Engineer: The starting design is a 71-residue minibinder against a bacterial nucleotidyl transferase of the AbiEii/AbiGii toxin family.

The target sequence is: MTALNPASLPTTLWQDFYAGSQFFMGRGNVYETLRELARRLEEEGLEYALIGGMALVAYGYRRFTEDVDILMTPATLEIFKEKFLGRGYVPAFQGARKVFRDTQTGVRIEIITTGEYPGDGKPKPVAFPDPANARFAREGVWLITLEKLIELKLASGLAAPHRLKDLSDVQDLILRLDLPQDFENKLDPSVRVEYRQLWEMAQNARNDDINEKG

The binder starts as: EEESEEEREEREEDVEWLRDVGEGLENGEYTLDDEDKKSFQKLAKKYEDDIKKKYGEEELEEIKKALRKLR

Structure prediction before any mutation:
């Protein structure tokens, strides 16, 4: 597998985030919340990985998102609650254990913990990993790896067929990043057939664009 | 001036959030530092009429009381 195509990541992380911020009204800039949250988590040594819609934007894919989604271990979540509740963050609603809001921006922060299952929450071969094993640092933010992002989205889409958005996200990543078919070898066996099917659909769409241009 | 559907949903969500924060403070589930307290006091003032309409005057006063506590 070759390195990601530079054209698939043509700008810096924060330039992509800034471009996306032009769509947010009334609640505050979701990327401001991410920046401050990332800074404070790093300051306290709390391990996390950015996931969800903002992770898609980080891979150069245009996507509207209103929430900050992060992955951490259950132990890290407990430390987060001890150090941060009432100091910039509060529960999003009465009794919420993993959903918070930034007290300054109102932006919602959803925390998913290691060992949870994507999609319907039922046991399956793919579970949310320990972020320490599935992340890399980029411009002050710990970002989930591409392999794990795709794997989790495929597992989510397969487990809950009404979650077509997750499968569409993967197809768009395949097109945007020009991912090869053998990228499936980096994925859990349980999701490889779906990856291959989406990859084939992406090639058909690419071929149609070339023919129409002629 | 007409409010968009998204603006209305955000307002309603913030109003519900204020009620839930007030209850969390009342129940001792957490305390707010000075900065957060000021932020919620400002938000409660912004949505005072909405809170009264949805939950009543007594509930508004309970929220204000919870936000005035120093701890």
């Amino acid at each position: 597998m070759t390195a990601l195509n530079p054209a698939s990541l043509p700008t810096t992380l924060w330039q992509d985030f800034y471009a996306g911020s032009q769509f947010f009204m009334g609640r505050g800039n979701v990327y401001e919340t991410l920046r401050e949250l990332a800074r404070r988590l790093e300051e306290e040594g709390l391990e996390y990985a950015l996931i969800g819609g903002m992770a898609l934007v980080a891979y150069g894919y245009r996507r509207f998102t209103e929430d900050v989604d992060i992955l951490m271990t259950p132990a890290t979540l407990e430390i987060f609650k001890e150090k941060f509740l009432g100091r910039g963050y509060v529960p999003a609603f009465q009794g919420a254990r993993k959903v918070f809001r930034d007290t300054q921006t109102g932006v919602r922060i959803e925390i998913i913990t290691t060992g949870e299952y994507p999609g319907d929450g039922k046991p399956k071969p793919v579970a949310f990993p320990d972020p320490a094993n599935a992340r890399f640092a980029r411009e002050g933010v710990w970002l989930i790896t591409l392999e794990k992002l795709i794997e989790l989205k495929l597992a989510s889409g397969l487990a809950a067929p009404h979650r077509l958005k997750d499968l569409s996200d993967v197809q768009d990543l395949i097109l945007r990043l020009d991912l090869p078919q053998d990228f499936e070898n980096k994925l859990d066996p349980s999701v490889r057939v779906e990856y291959r099917q989406l990859w084939e659909m992406a090639q058909n769409a690419r071929n149609d664009d070339i023919n129409e241009k002629g | 001036e007409e409010e968009s559907e998204e603006e209305r949903e955000e307002r309603e969500e913030d109003v519900e959030w204020l009620r839930d924060v007030g209850e969390g403070l009342e129940n001792g589930e957490y305390t707010l530092d000075d900065e957060d307290k000021k932020s919620f006091q400002k938000l409660a003032k912004k949505y005072e009429d909405d809170i009264k309409k949805k939950y009543g005057e007594e509930e508004l006063e309970e929220i204000k009381k919870a936000l005035r506590k120093l701890r």

How does it sit?

Analyst: All structures and binding effects here are computed predictions, not laboratory measurements. On the binder's first helix, E10, E13 and D14 form salt bridges with target R27, and D14 also pairs with R101. Binder W17 lies against target V90, A92 and R101, and D20 against target F93 and Q94. In the binder's loop, Y30 covers target V90 and P91, while D33 bonds backbone to backbone with target G86. On the second helix, D36, S39 and F40 gather around target T103 and Q104.

Engineer: What comes of changing the binder's E to I at position 10, Y to F at 30 and F to L at 40?

Analyst: It scores far below the parent, the best design so far. The pose shifts, position 10 loses its salt bridge to target R27, and L40 leaves target V90. F30 keeps its ring contacts without the hydroxyl. This step cannot separate their effects.

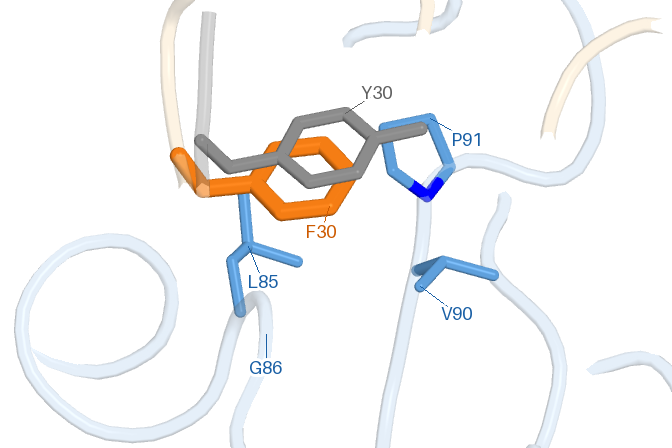
Y to F at position 30 beside target L85, G86, V90 and P91, with the old side chain gray, the new orange and the target blue. Each close-up shows one of several predicted models, with close polar atoms joined by dashes; the text follows the consensus of the predictions, so the two can differ.

Engineer: And D to N at position 33, with E to H at 35?

Analyst: That ranks far worse, and the binder cannot be placed reliably. D33 lies against target R87 in the parent, while E35 only grazes target Q104, so losing negative charge near the arginine may matter.

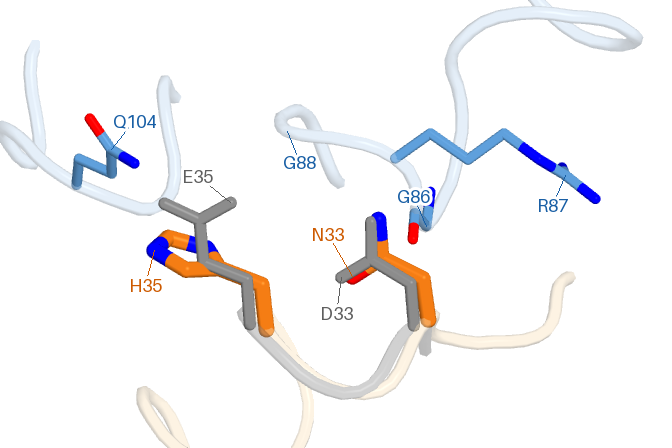
D to N at position 33 and E to H at 35, near target G86, R87 and Q104.

Engineer: What about D to Q at position 14 and D to T at 36?

Analyst: Predicted binding is greatly reduced. Neutral Q14 cannot keep the salt bridges to target R27 and R101, and T36 drops the hydrogen bonds to target T103 and Q104. Either loss could contribute.

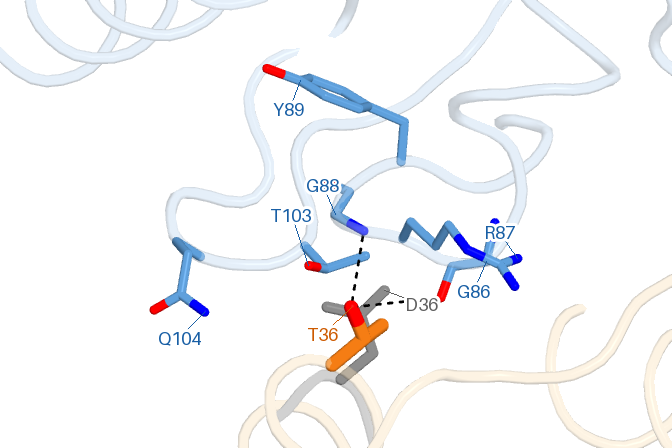
D to T at position 36, with target G86, G88, T103 and Q104.

Engineer: How does E to I at position 13 fare with Y to F at 30?

Analyst: It ranks far worse. Isoleucine removes a salt bridge to target R27, a plausible cost. F30 still covers target V90 and P91, though its missing hydroxyl cannot be ruled out.

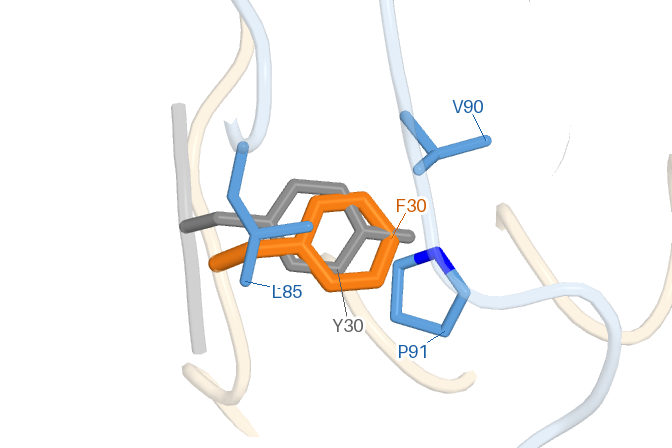
Y to F at position 30, with target L85, V90 and P91.

Engineer: Next is D to I at position 20, E to A at 23 and D to Y at 36.

Analyst: The predicted effect is strongly negative, with no dependable pose. Tyrosine may be too bulky where D36 bonds to the backbone of target R87 and G88, but the acids near target Q94 disappear too.

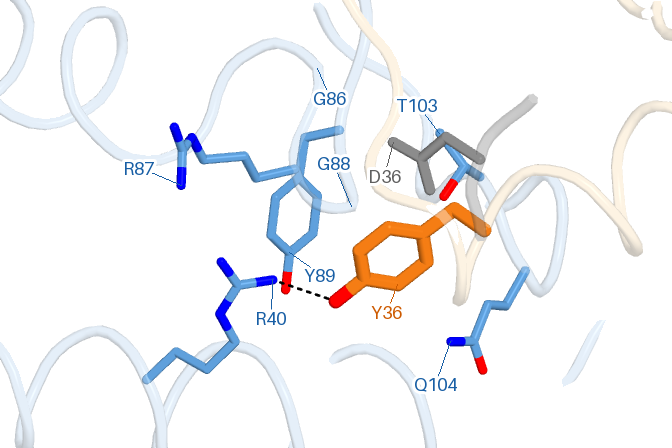
D to Y at position 36, among target R87, G88, T103 and Q104.

Engineer: And D to S at position 36, K to R at 37 and S to A at 39?

Analyst: This scores above the parent and replaces it. Compact S36 keeps hydrogen bonds to target G88 and T103. A39 gives up its bond to target Q104, which the backbone of binder E35 now engages, and R37 makes no lasting contact. Smaller side chains may let the helix settle, but no substitution can be credited alone.

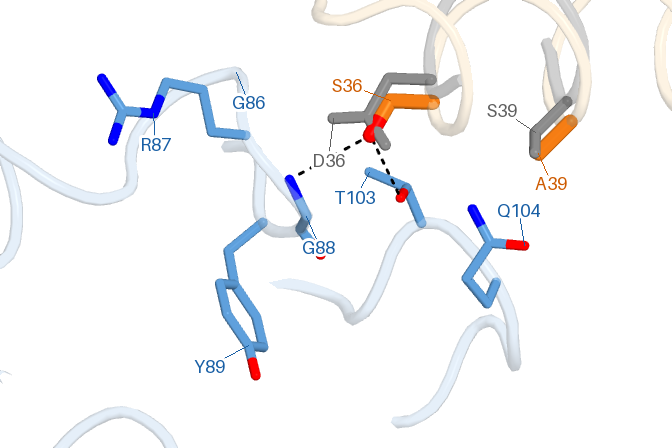
D to S at position 36 and S to A at 39, with target G88, T103 and Q104.

Engineer: From there, what about E to S at position 10, E to M at 13 and D to S at 33?

Analyst: It ranks far worse, and its placement is uncertain. The acids facing target R27 and R87 at these positions all become neutral, suggesting that charge attraction helps locate the binder.

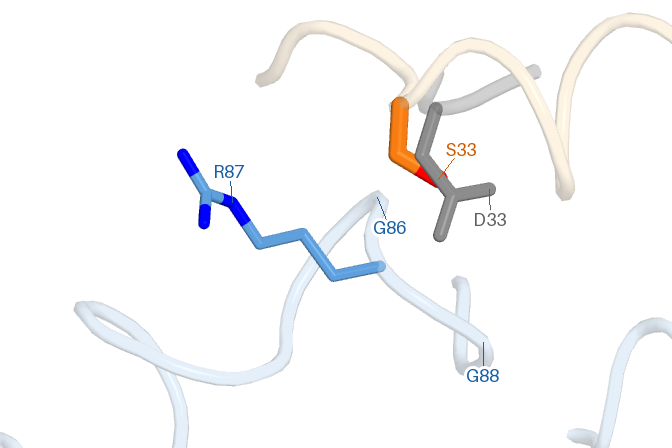
D to S at position 33, beside target G86, R87 and G88.

Engineer: What do E to R at position 35 and K to E at 38 do?

Analyst: Predicted binding is essentially unchanged, so the parent stays. R35 rests against target Q104 and hydrogen-bonds to it, while position 38 stays off the interface, which may explain why these charge reversals are tolerated.

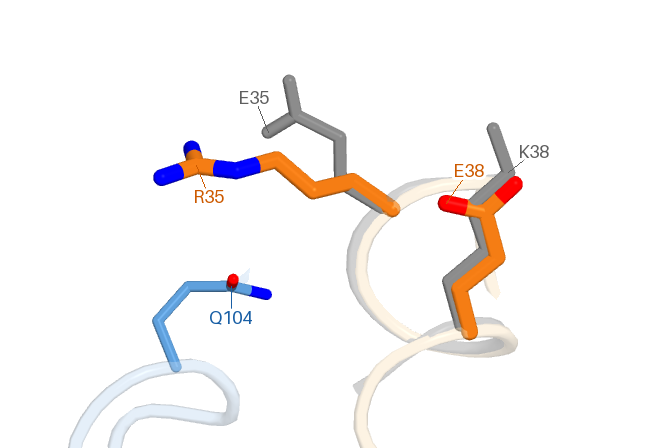
E to R at position 35 and K to E at 38, with target Q104.

Engineer: And E to R at position 35 with E to A at 16?

Analyst: It scores about level and is not kept. Position 16 has no stable contact either way, and the arginine's added contact with target Q104 again brings no evident gain.

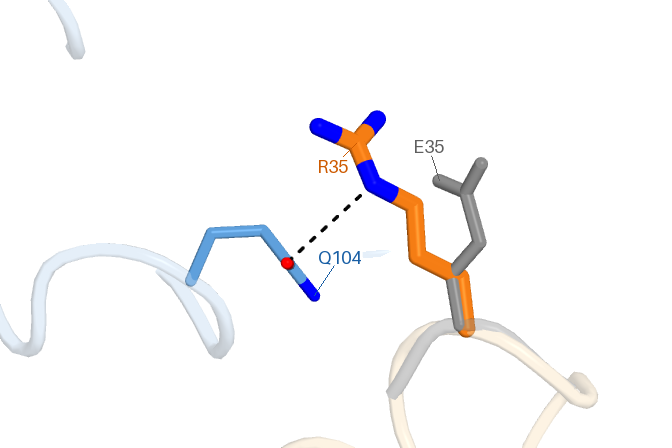
E to R at position 35, beside target Q104.

Engineer: How about E to I at position 10 with F to L at 40?

Analyst: The predicted effect is roughly neutral, and the parent stands. I10 lies against target G26 and R27, while L40 keeps target T103 but leaves V90. This casts suspicion on F30 in the first step, although the parent differs.

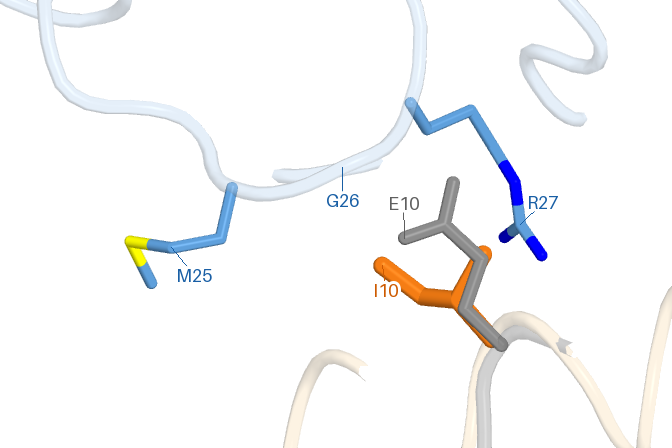
E to I at position 10, near target M25, G26 and R27.

Engineer: Then D to S at position 20, N to Y at 27 and D to N at 33?

Analyst: That scores far below the parent. S20 and N33 preserve the hydrogen bonds to the target backbone, and positions 20 and 27 lose only some contact with target Q94. The contacts explain little, though lost charge beside target R87 is again a candidate.

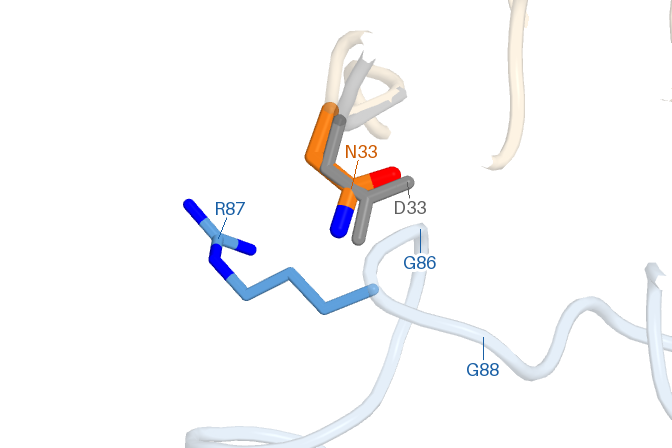
D to N at position 33, with target G86, R87 and G88.

Engineer: What follows from D to N at position 20, E to N at 35 and F to G at 40?

Analyst: Predicted binding is reduced. N20 loses the bond to target Q94's backbone, while N35 keeps its own to target Q104. Glycine removes the packing against target V90 and T103 and may also loosen the second helix.

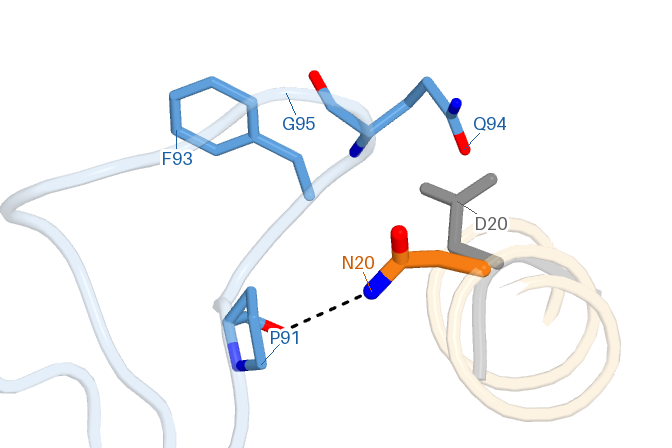
D to N at position 20, near target F93 and Q94.

Engineer: And E to V at position 23 with F to L at 40?

Analyst: It ranks better and becomes the parent. V23 rests against target Q94 as the glutamate does, L40 retains target T103, and binder A39 now meets target Q104. The earlier neutral step containing L40 hints that valine helps, but neither substitution is isolated.

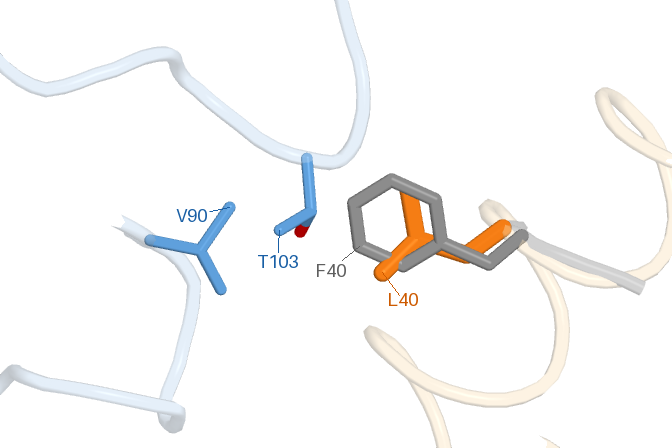
F to L at position 40, with target V90 and T103.

Engineer: What about V to I at position 23, L to M at 32 and L to V at 40?

Analyst: The predicted effect is negative. I23 and V40 keep their partners, but M32 only brushes target G86, and neighbouring binder T31 loses its backbone bond to target R87. Leucine may seat the loop better.

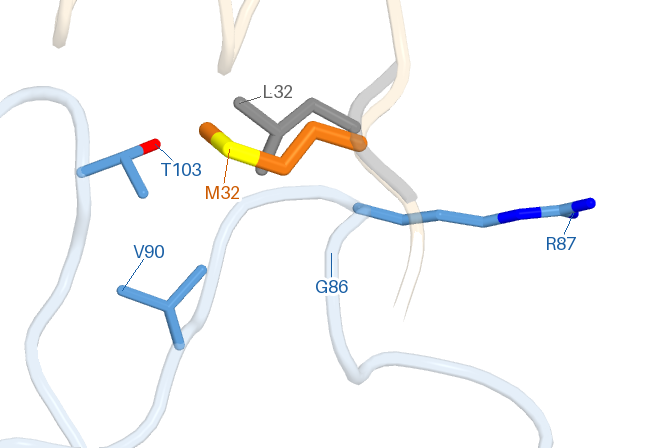
L to M at position 32, among target G86, R87, V90 and T103.

Engineer: Next come D to P at position 14, D to N at 20 and L to A at 40.

Analyst: Together they rank far worse. Proline removes the salt bridges to target R27 and R101 and probably distorts the helix. Binder W17 loses its bond to target P91, N20 lets go of target Q94, and A40 falls short of target T103.

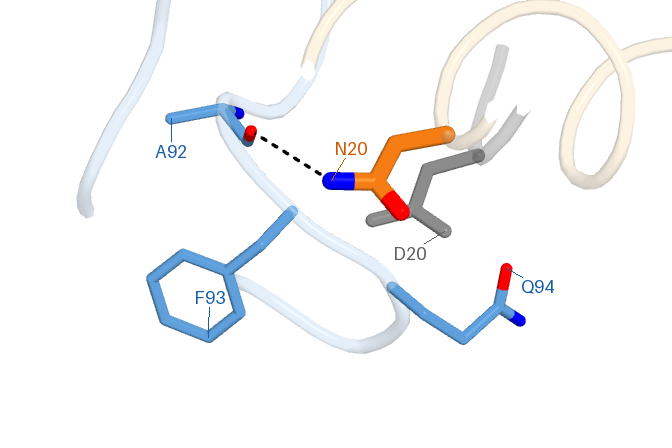
D to N at position 20, beside target A92, F93 and Q94.

Engineer: And E to D at position 13, W to E at 17 and L to Y at 32?

Analyst: Predicted binding is sharply reduced, and no trustworthy pose emerges. Glutamate is unlikely to replace the tryptophan's broad contact with target V90, A92 and R101, though the shorter D13 and bulkier Y32 may contribute.

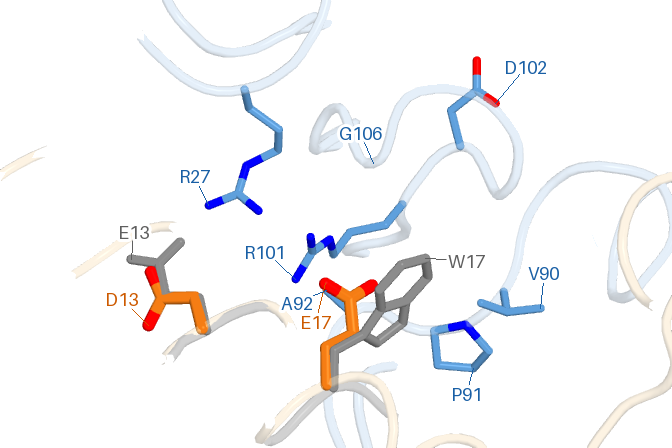
W to E at position 17 and E to D at 13, laid onto the parent's pose near target R27, V90, A92 and R101.

Engineer: How do V to H at position 23 and Y to W at 30 fare?

Analyst: They score below the parent. H23 hydrogen-bonds to target Q94, and W30 still covers target L85, V90 and P91, so the contacts offer no clear reason.

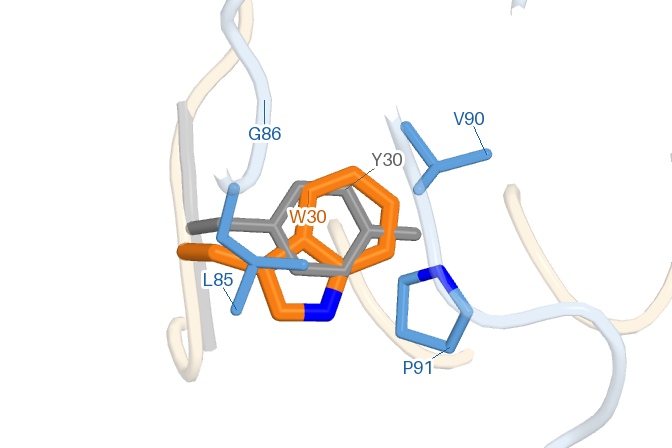
Y to W at position 30, with target L85, V90 and P91.

Engineer: And D to T at position 20 with T to Q at 31?

Analyst: Predicted binding is about unchanged, and neither is kept. T20 stays against target F93 and Q94 without the hydrogen bond, and Q31 loses the backbone bond to target R87. Both bonds therefore look dispensable here.

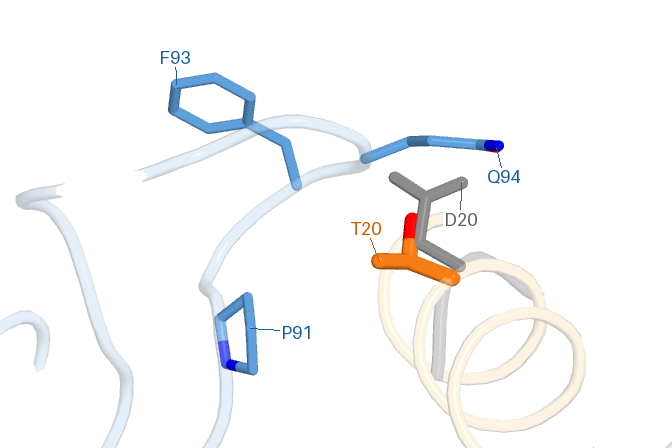
D to T at position 20, near target P91, F93 and Q94.

Engineer: Which design ranks best overall?

Analyst: The one carrying V23, S36, R37, A39 and L40, which scores above the start and has a confidently predicted interface.

Its sequence is: EEESEEEREEREEDVEWLRDVGVGLENGEYTLDDESRKALQKLAKKYEDDIKKKYGEEELEEIKKALRKLR

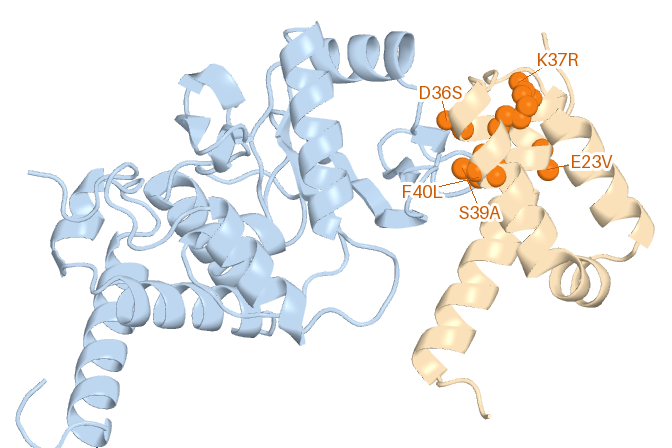
The final complex, with the target pale blue, the binder pale orange and side chains that differ from the start as orange spheres.

Engineer: So what does this target want from a binder?

Analyst: The predictions favor acids at binder positions 13, 14 and 33, facing target R27, R101 and R87, with W17 and Y30 covering the strand around target V90 and P91. They favor a small hydrogen-bonding serine at 36 together with alanine at 39, near target T103 and Q104, and valine at 23 paired with leucine at 40. Binder positions 10, 16, 20, 31, 35 and 38 tolerate some change.

Since the substitutions come in groups, each preference is an inference. The things to avoid appear to be neutralizing those acids, replacing W17 or Y30, putting proline in the first helix, crowding position 36 and shrinking position 40 below leucine.